Editing a nanobody against a bacterial DUF433 domain-containing protein

Target, a DUF433 domain-containing protein: MTHFNMNDYFDFVDADDIRIKGTRVGIETVLDDYLNAMSPEQIAIRYPALTLEQVYATVTFYLRNQTQVDRYLDRWRLYSEKAWLDQRRRPSPAVRRLQELKRRRSPGVTA

Starting nanobody, numbered sequentially along the chain: QLQLVESGGGLVQAGGSMRLSCAASGFIADYFVGWHRQAPGKQRELVAKIWAVLTSYDDSVKGRFTISRDNTKNTVYLQMNSLKVEDTAVYYCAADEGFRGRGYDYWGQGTQVTVSS

The two are predicted to dock like this:
């Protein structure tokens, strides 16, 4: 009487955070390795928190939903790059507000 | 810019069933979609959510409601069975683009569901 359901393998934390159930490992971690030609067995060795069943379930989920998961992976990669750039370019909140207000309210001639 | 339109609401007796539809103007498969509801005088609450084949439900509706998606029709459904008077609310479809924050970015105008005893 055991139900097999893909929902048993993943947690929907939110729209930008799909994790393997019972772990802190995101599906992007497993799938990045898989897409770089790492076998599921090698991935399971690399991430001791994961069972081989969880790794295969993640690969299967990807293969059955490639278009949607590819877009999730692309958005995840873009998000990570943008967050890194924002942190590096972040002046104090007060200065950021002043700079933003000057740019938006007083567009000047760029020279 | 994604537009969402709910339909399928109405009056139903307790114990009955109803299916809500959420039609999208764009490619819904890119979005994390949720059904929310708001009863009079209450806060809007998440009922069910779907992304790809993954689904999740509020405990109050587990086993009675089923969320599903048809990508060829750009439509998300909420099948509601064994309806109770406390399910009476305006039901909203919402889509979250992700990677911007924790809120839903796009909302429909809602469809009323009324469950009579």
């Amino acid at each position: 009487m055991t139900h097999f359901n893909m929902n048993d393998y993943f947690d929907f934390v939110d729209a930008d955070d799909i994790r393997i159930k019972g772990t802190r490992v995101g599906i992007e971690t497993v799938l990045d390795d898989y897409l770089n030609a790492m076998s599921p067995e090698q991935i399971a060795i690399r991430y001791p928190a994961l069972t081989l069943e969880q790794v295969y379930a993640t690969v299967t989920f990807y293969l059955r939903n490639q278009t949607q998961v590819d877009r999730y992976l692309d958005r995840w990669r873009l998000y990570s790059e943008k967050a890194w750039l924002d942190q590096r370019r972040r002046p104090s909140p007060a200065v950021r507000r002043l700079q933003e207000l000057k740019r938006r309210r007083s567009p000047g001639v760029t020279a | 810019q994604l537009q969402l339109v709910e339909s399928g609401g109405g009056l139903v007796q307790a114990g009955g069933s109803m299916r809500l539809s959420c039609a999208a103007s764009g490619f819904i498969a890119d979005y994390f979609v949720g059904w929310h509801r708001q009863a009079p005088g209450k806060q809007r609450e998440l009922v069910a959510k779907i992304w790809a084949v993954l689904t999740s439900y509020d405990d109050s509706v587990k086993g009675r409601f089923t969320i599903s998606r048809d990508n060829t029709k750009n439509t998300v459904y909420l099948q509601m069975n064994s309806l109770k008077v406390e399910d009476t609310a305006v039901y909203y479809c919402a889509a979250d683009e992700g990677f911007r924050g924790r809120g839903y970015d796009y909302w429909g105008q809602g469809t009323q569901v009324t469950v009579s005893s």

All structures and binding effects here are computed estimates that experiments would have to confirm.

1. In the starting design, the first baseline, Asp96 of the binder's CDR3 loop rests against target Ala15. Is D96T predicted to make a weaker binder? Result: Not weaker; stronger, in fact, by prediction. Thr96 only grazes Ala15, but binder Phe32 gains contact with target Tyr72, and binder Glu97 forms a backbone hydrogen bond to target Arg75. Phe32 leaves target Asp14, and binder Ala29 loses its hydrogen bond to target Gln68. Removing a negative charge near the target's acidic Asp14 and Asp16 may be what helps. D96T joins the baseline.

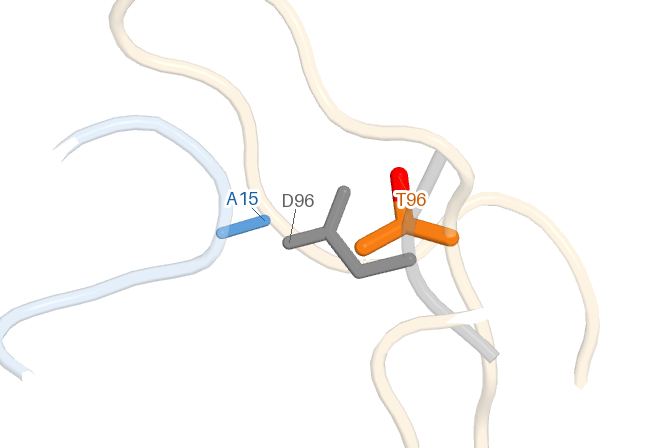
D96T beside target Ala15, with the old side chain in gray, the new one in orange and the target in blue. Each close-up shows one of several predicted models, with close polar atoms joined by dashes; the text goes by what most predictions agree on, which may be fewer bonds.

2. Gly98 in CDR3 lightly brushes target Ala15 and Asp16. Is the G98K variant expected to bind better than the baseline? Result: No, it is modelled as a poorer binder. Lys98 skims Asp16 without forming a salt bridge, and nearby contacts shift, with binder Lys49 losing a hydrogen bond to the target backbone at Phe12 and gaining one at Asp14. The loop may need glycine's flexibility, and Gly98 stays.

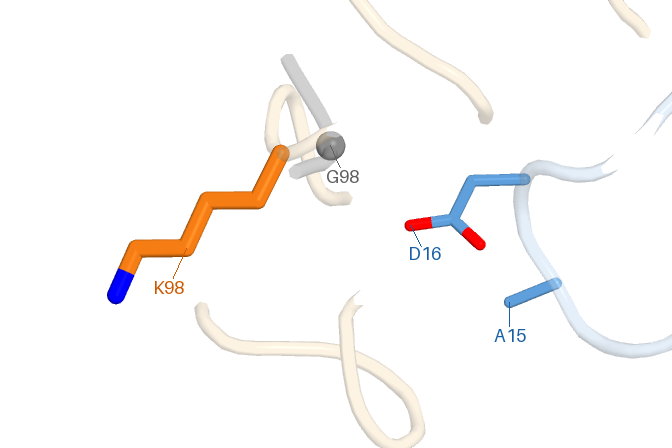
G98K with target Ala15 and Asp16.

3. In CDR3, Phe99 lies against target Asp16, Arg75, Trp76 and Tyr79 and makes a backbone hydrogen bond to Asp16, which binder Gly101 just reaches. What is the net effect of F99D + G101N? Result: A predicted net loss in binding, so neither edit is kept. Asp99 retains only the backbone bond, and Asn101 finds no lasting contact. Trading a ring for a negative charge beside Asp16 is a plausible cause, though the two edits cannot be separated.

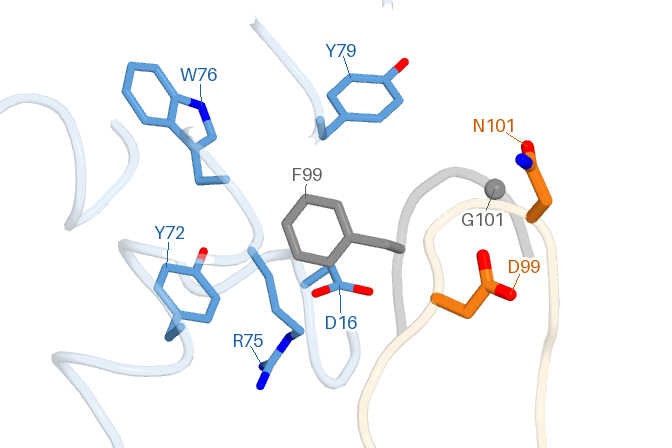
F99D + G101N with target Asp16, Tyr72, Arg75, Trp76 and Tyr79.

4. Leu54 in CDR2 nestles among target Met6, Phe10, Ile18 and Phe61, while binder Phe99 meets target Asp16, Arg75, Trp76 and Tyr79. Would ordering L54T + F99V give a better binder? Result: No, a far worse one is predicted, and the baseline stands. The complex cannot be modelled reliably, so the new contacts are unknown. Both edits shrink a large hydrophobic side chain, which may loosen two parts of the interface at once.

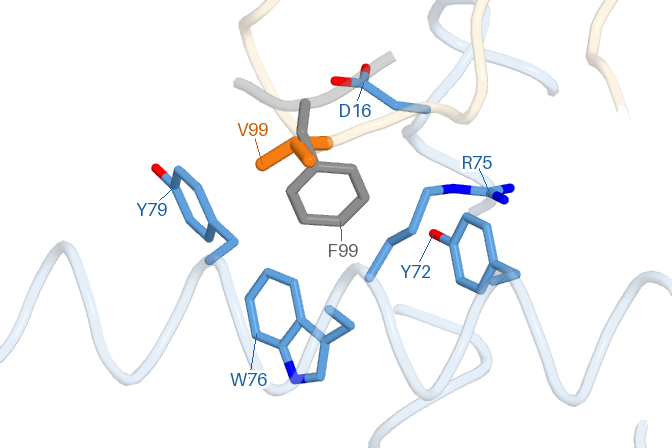
The F99V edit with target Asp16, Tyr72, Arg75, Trp76 and Tyr79.

5. Arg100 in CDR3 leans on target Tyr79 and makes a backbone hydrogen bond to target Asp16, which binder Gly101 grazes. Does R100W + G101Y damage binding? Result: It does; predicted binding suffers, and the pair is dropped. Trp100 keeps both interactions and adds packing against target Asp16 and Trp76, but binder Phe99 loses its packing on those same residues. Tyr101 makes no steady contact. The tryptophan may simply displace its neighbour, or losing the glycine may strain the loop.

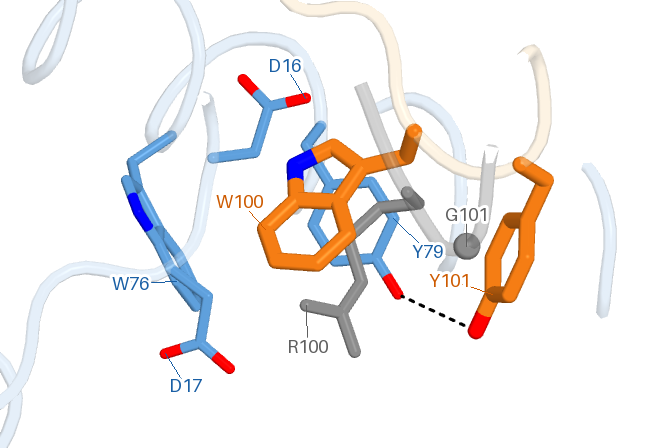
R100W + G101Y with target Asp16, Asp17, Trp76 and Tyr79.

6. Thr55 in CDR2 hydrogen-bonds to target Asn7 through both backbone and side chain, and binder Arg100 engages target Asp16 and Tyr79. Should T55N + R100H go into an affinity-maturation round? Result: No; it is predicted to undermine binding. Both backbone bonds survive, but the side-chain bond to Asn7 and the contact with Tyr79 disappear. Either loss could account for the decline.

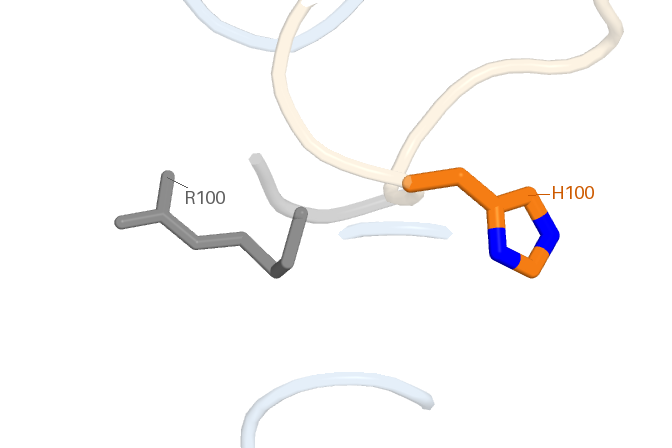
The R100H edit, with the old binder laid onto the new pose and no target residue near enough to draw.

7. Binder Arg100 still has its backbone bond to target Asp16 and its contact with target Tyr79. Does R100K make a weaker binder? Result: Not weaker, just equivalent in the prediction. Lys100 reproduces both interactions, suggesting that either long, positively charged side chain suits this spot between an acid and an aromatic ring. The baseline keeps arginine.

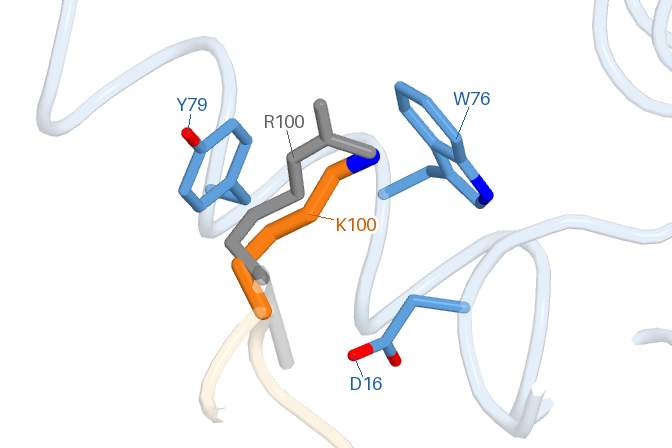
R100K with target Asp16, Trp76 and Tyr79.

8. Ile28 in CDR1 has no stable contact with the target, and Ala52 in CDR2 touches target Gln68. Is the I28L + A52V variant a better binder than the baseline? Result: Yes, it is computed to be the better binder. Leu28 remains unengaged, whereas Val52 reaches target Phe61 and Asn65 as well as Gln68. Binder Val53 also gains a backbone hydrogen bond to target Asn7. Valine may fill space that alanine leaves empty, but neither edit is tested alone. Both enter the baseline.

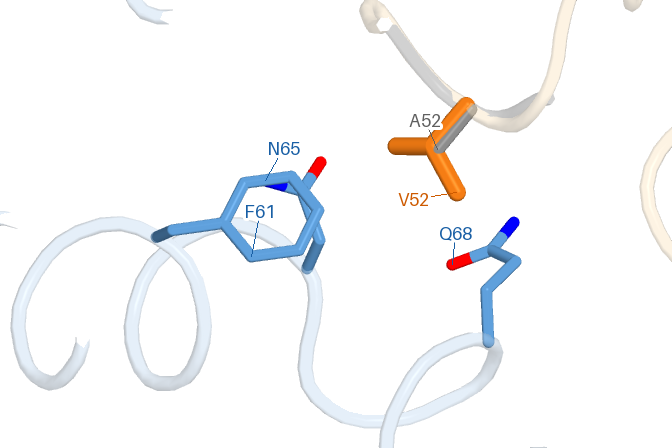
The A52V edit with target Phe61, Asn65 and Gln68.

9. In this baseline, Leu54 of CDR2 sits against target Met6, Phe10 and Phe61. What is the net effect of L54S? Result: A large net loss in predicted binding, with no dependable model of the complex. Small, polar serine probably cannot cover the hydrophobic patch that leucine buries. Leu54 is retained.

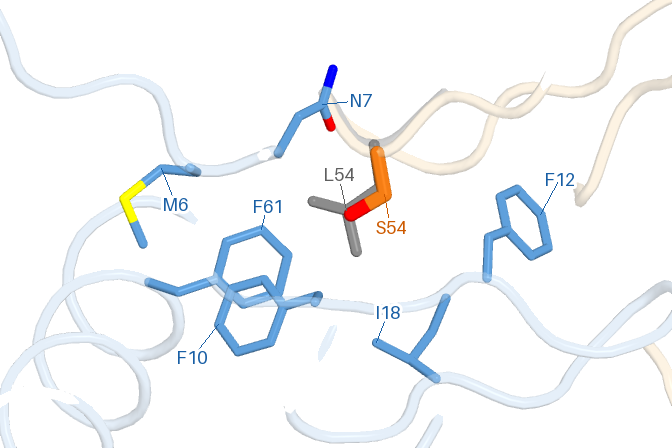
L54S with target Met6, Asn7, Phe10, Phe12, Ile18 and Phe61.

10. Phe99 of CDR3 now rests on target Arg75 alone. Would ordering F99L give a better binder? Result: No, a worse binder is expected, and the edit is set aside. Leu99 loses Arg75 and only brushes target Asp16. Hydrophobicity alone seems insufficient here: a flat ring can lie along an arginine side chain in a way that branched leucine cannot.

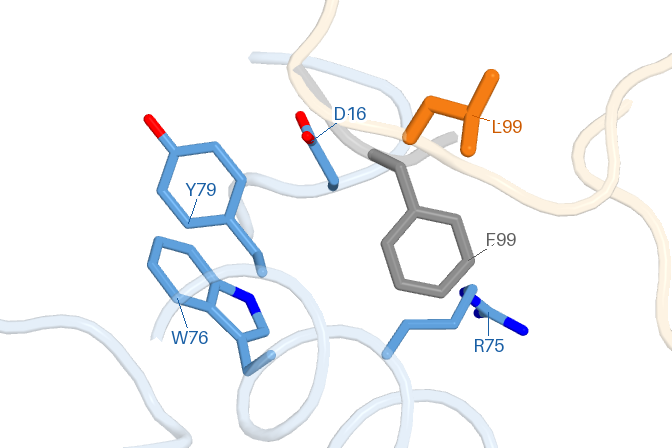
F99L with target Asp16, Arg75, Trp76 and Tyr79.

11. Binder Thr55 currently makes a backbone hydrogen bond to target Asn7. Binder Arg100 contacts target Asp16, Trp76 and Tyr79, with a backbone bond to Asp16. Does T55S + R100Y damage binding? Result: It does; modelled binding suffers badly, and the baseline is unchanged. Ser55 holds the bond to Asn7. Tyr100 lies against target Arg75 and Tyr79 but gives up Asp16 and Trp76, and binder Phe32 loses target Tyr72. Losing the hold on Asp16 may matter, although T55S could share the blame.

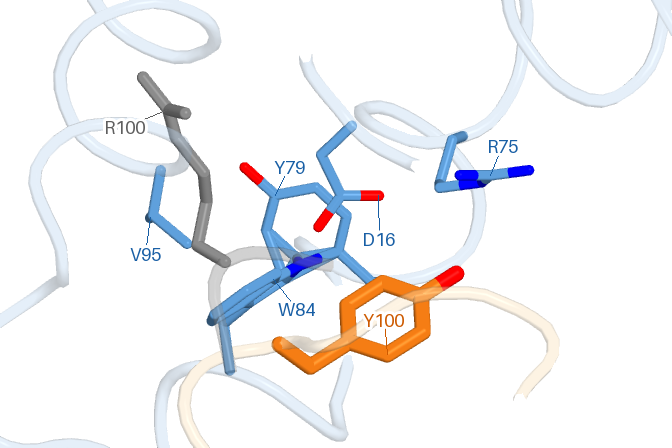
The R100Y edit, with the old binder laid onto the new pose and target residues including Asp16, Arg75 and Tyr79.

12. The ring of binder Phe99 lies against target Arg75. Should F99Y go into an affinity-maturation round? Result: Yes; it is predicted to boost binding, and it joins the baseline. Tyr99 keeps the Arg75 contact. Elsewhere, binder Phe32 reaches target Asp16, and binder Lys49 swaps a hydrogen bond to the target backbone from Val13 to Asp14. Target Asn7 regains its bond with the side chain of binder Thr55 while losing the one with binder Val53. The outcome fits a preference for an aromatic ring, though no direct contact explains the benefit of the hydroxyl.

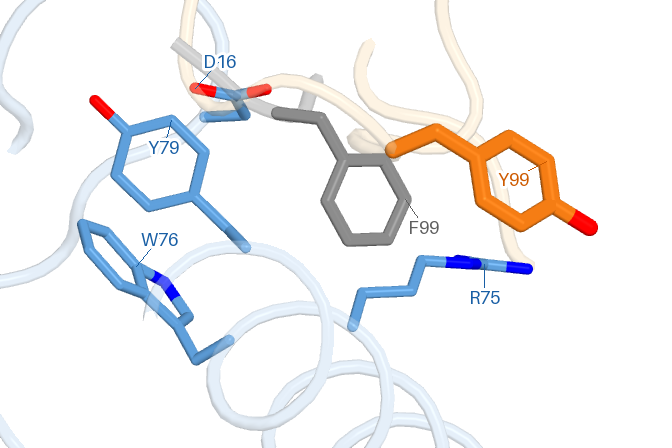
F99Y with target Asp16, Arg75, Trp76 and Tyr79.

13. Lys49 and Ser56 of CDR2 both touch target Phe12, and Lys49 hydrogen-bonds to the target backbone at Phe12 and Asp14. Does K49M + S56V make a weaker binder? Result: Yes, a much weaker one by prediction, so it is discarded. Met49 contacts target Phe12, Asp14 and Ala15, and Val56 stays on Phe12, but both hydrogen bonds are gone. Extra packing probably cannot replace lysine's amino group, though the bulkier Val56 may also contribute.

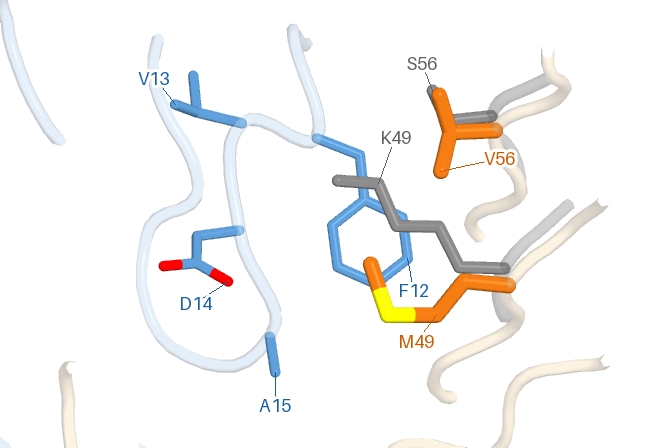
K49M + S56V with target Phe12, Val13, Asp14 and Ala15.

14. In CDR1, Asp30 forms a salt bridge with target Arg71, and Phe32 spans target Phe12, Ala15, Asp16 and Tyr72. Is the D30S + F32M variant better than the baseline? Result: No, it is modelled as a far poorer binder and is not kept. Ser30 touches Arg71 without the salt bridge, and Met32 retains only Phe12 and Ala15. Binder Lys49 trades its bonds to the target backbone at Phe12 and Asp14 for one at Val13. The lost charge pair and the missing ring are both plausible causes.

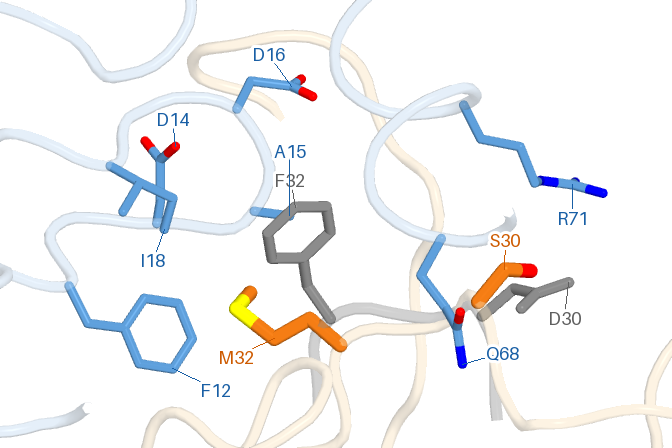
D30S + F32M with target residues including Phe12, Ala15, Asp16 and Arg71.

15. With Tyr99 in the baseline, binder Leu54 is surrounded by target Met6, Phe10, Ile18 and Phe61. What is the net effect of L54S in this setting? Result: A large predicted loss in binding, and again the binder cannot be placed with confidence. The gain in CDR3 apparently cannot make up for emptying this hydrophobic site, so leucine stays.

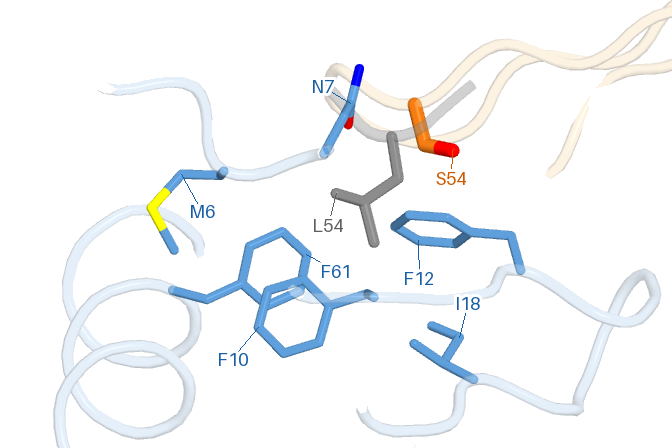
L54S among target residues including Met6, Phe10, Ile18 and Phe61.

16. Ser56 in CDR2 rests on target Phe12, and Gly101 in CDR3 skims target Asp16 and Tyr79. Would ordering S56G + G101A give a better binder? Result: No, a far worse binder is predicted, and the baseline holds. Gly56 scarcely reaches Phe12, and Ala101 only grazes Asp16. Among other shifts, binder Phe32 loses target Asp16 and Tyr72, and binder Lys49 moves a hydrogen bond from target Asp14 to Val13. The direct changes look small for such a drop, so adding one glycine and removing another may alter the loop shapes.

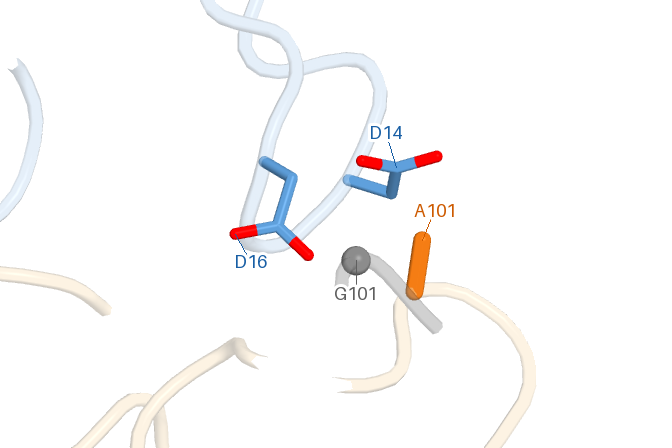
The G101A edit near target Asp14 and Asp16, with the old binder laid onto the new pose.

The best design overall carries I28L + A52V + D96T + F99Y. It is predicted to bind far better than the starting nanobody, and its interface is modelled with confidence.

Final sequence: QLQLVESGGGLVQAGGSMRLSCAASGFLADYFVGWHRQAPGKQRELVAKIWVVLTSYDDSVKGRFTISRDNTKNTVYLQMNSLKVEDTAVYYCAATEGYRGRGYDYWGQGTQVTVSS

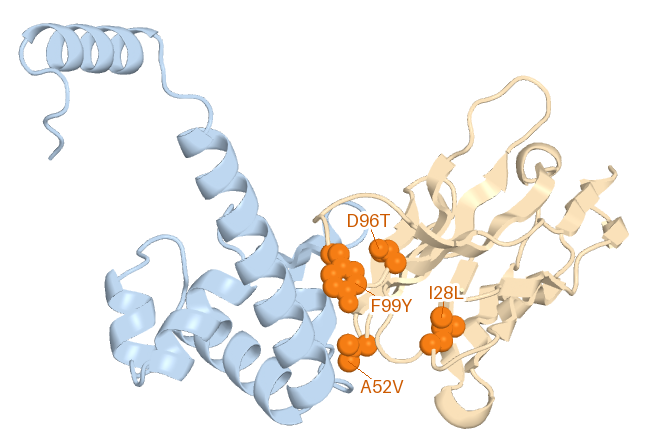
The whole final complex, with the target in pale blue, the binder in pale orange and the side chains that differ from the start as orange spheres.

Against this target, the predictions favor a hydrophobic CDR2 over the patch around target Phe61. Binder Leu54 has the clearest support, Val52 extends the packing, and Trp51 makes broad contact but is never varied. Around that core, the favored designs keep binder Lys49 bonded to the target backbone, Thr55 bonded to target Asn7, Asp30 paired with target Arg71, and binder Phe32 and Ser56 against target Phe12, although this evidence comes from paired edits.

In CDR3, the predictions favor neutral threonine over aspartate at 96, an aromatic ring at 99 against target Arg75, preferably tyrosine, and arginine or lysine at 100 beside target Asp16 and Tyr79. Every variant that replaces binder Gly98 or Gly101, or puts a ring at 100, lowers predicted binding, though only G98K is tested alone. The clearest things to avoid are removing the ring at binder position 99 and, above all, placing a small polar side chain at 54.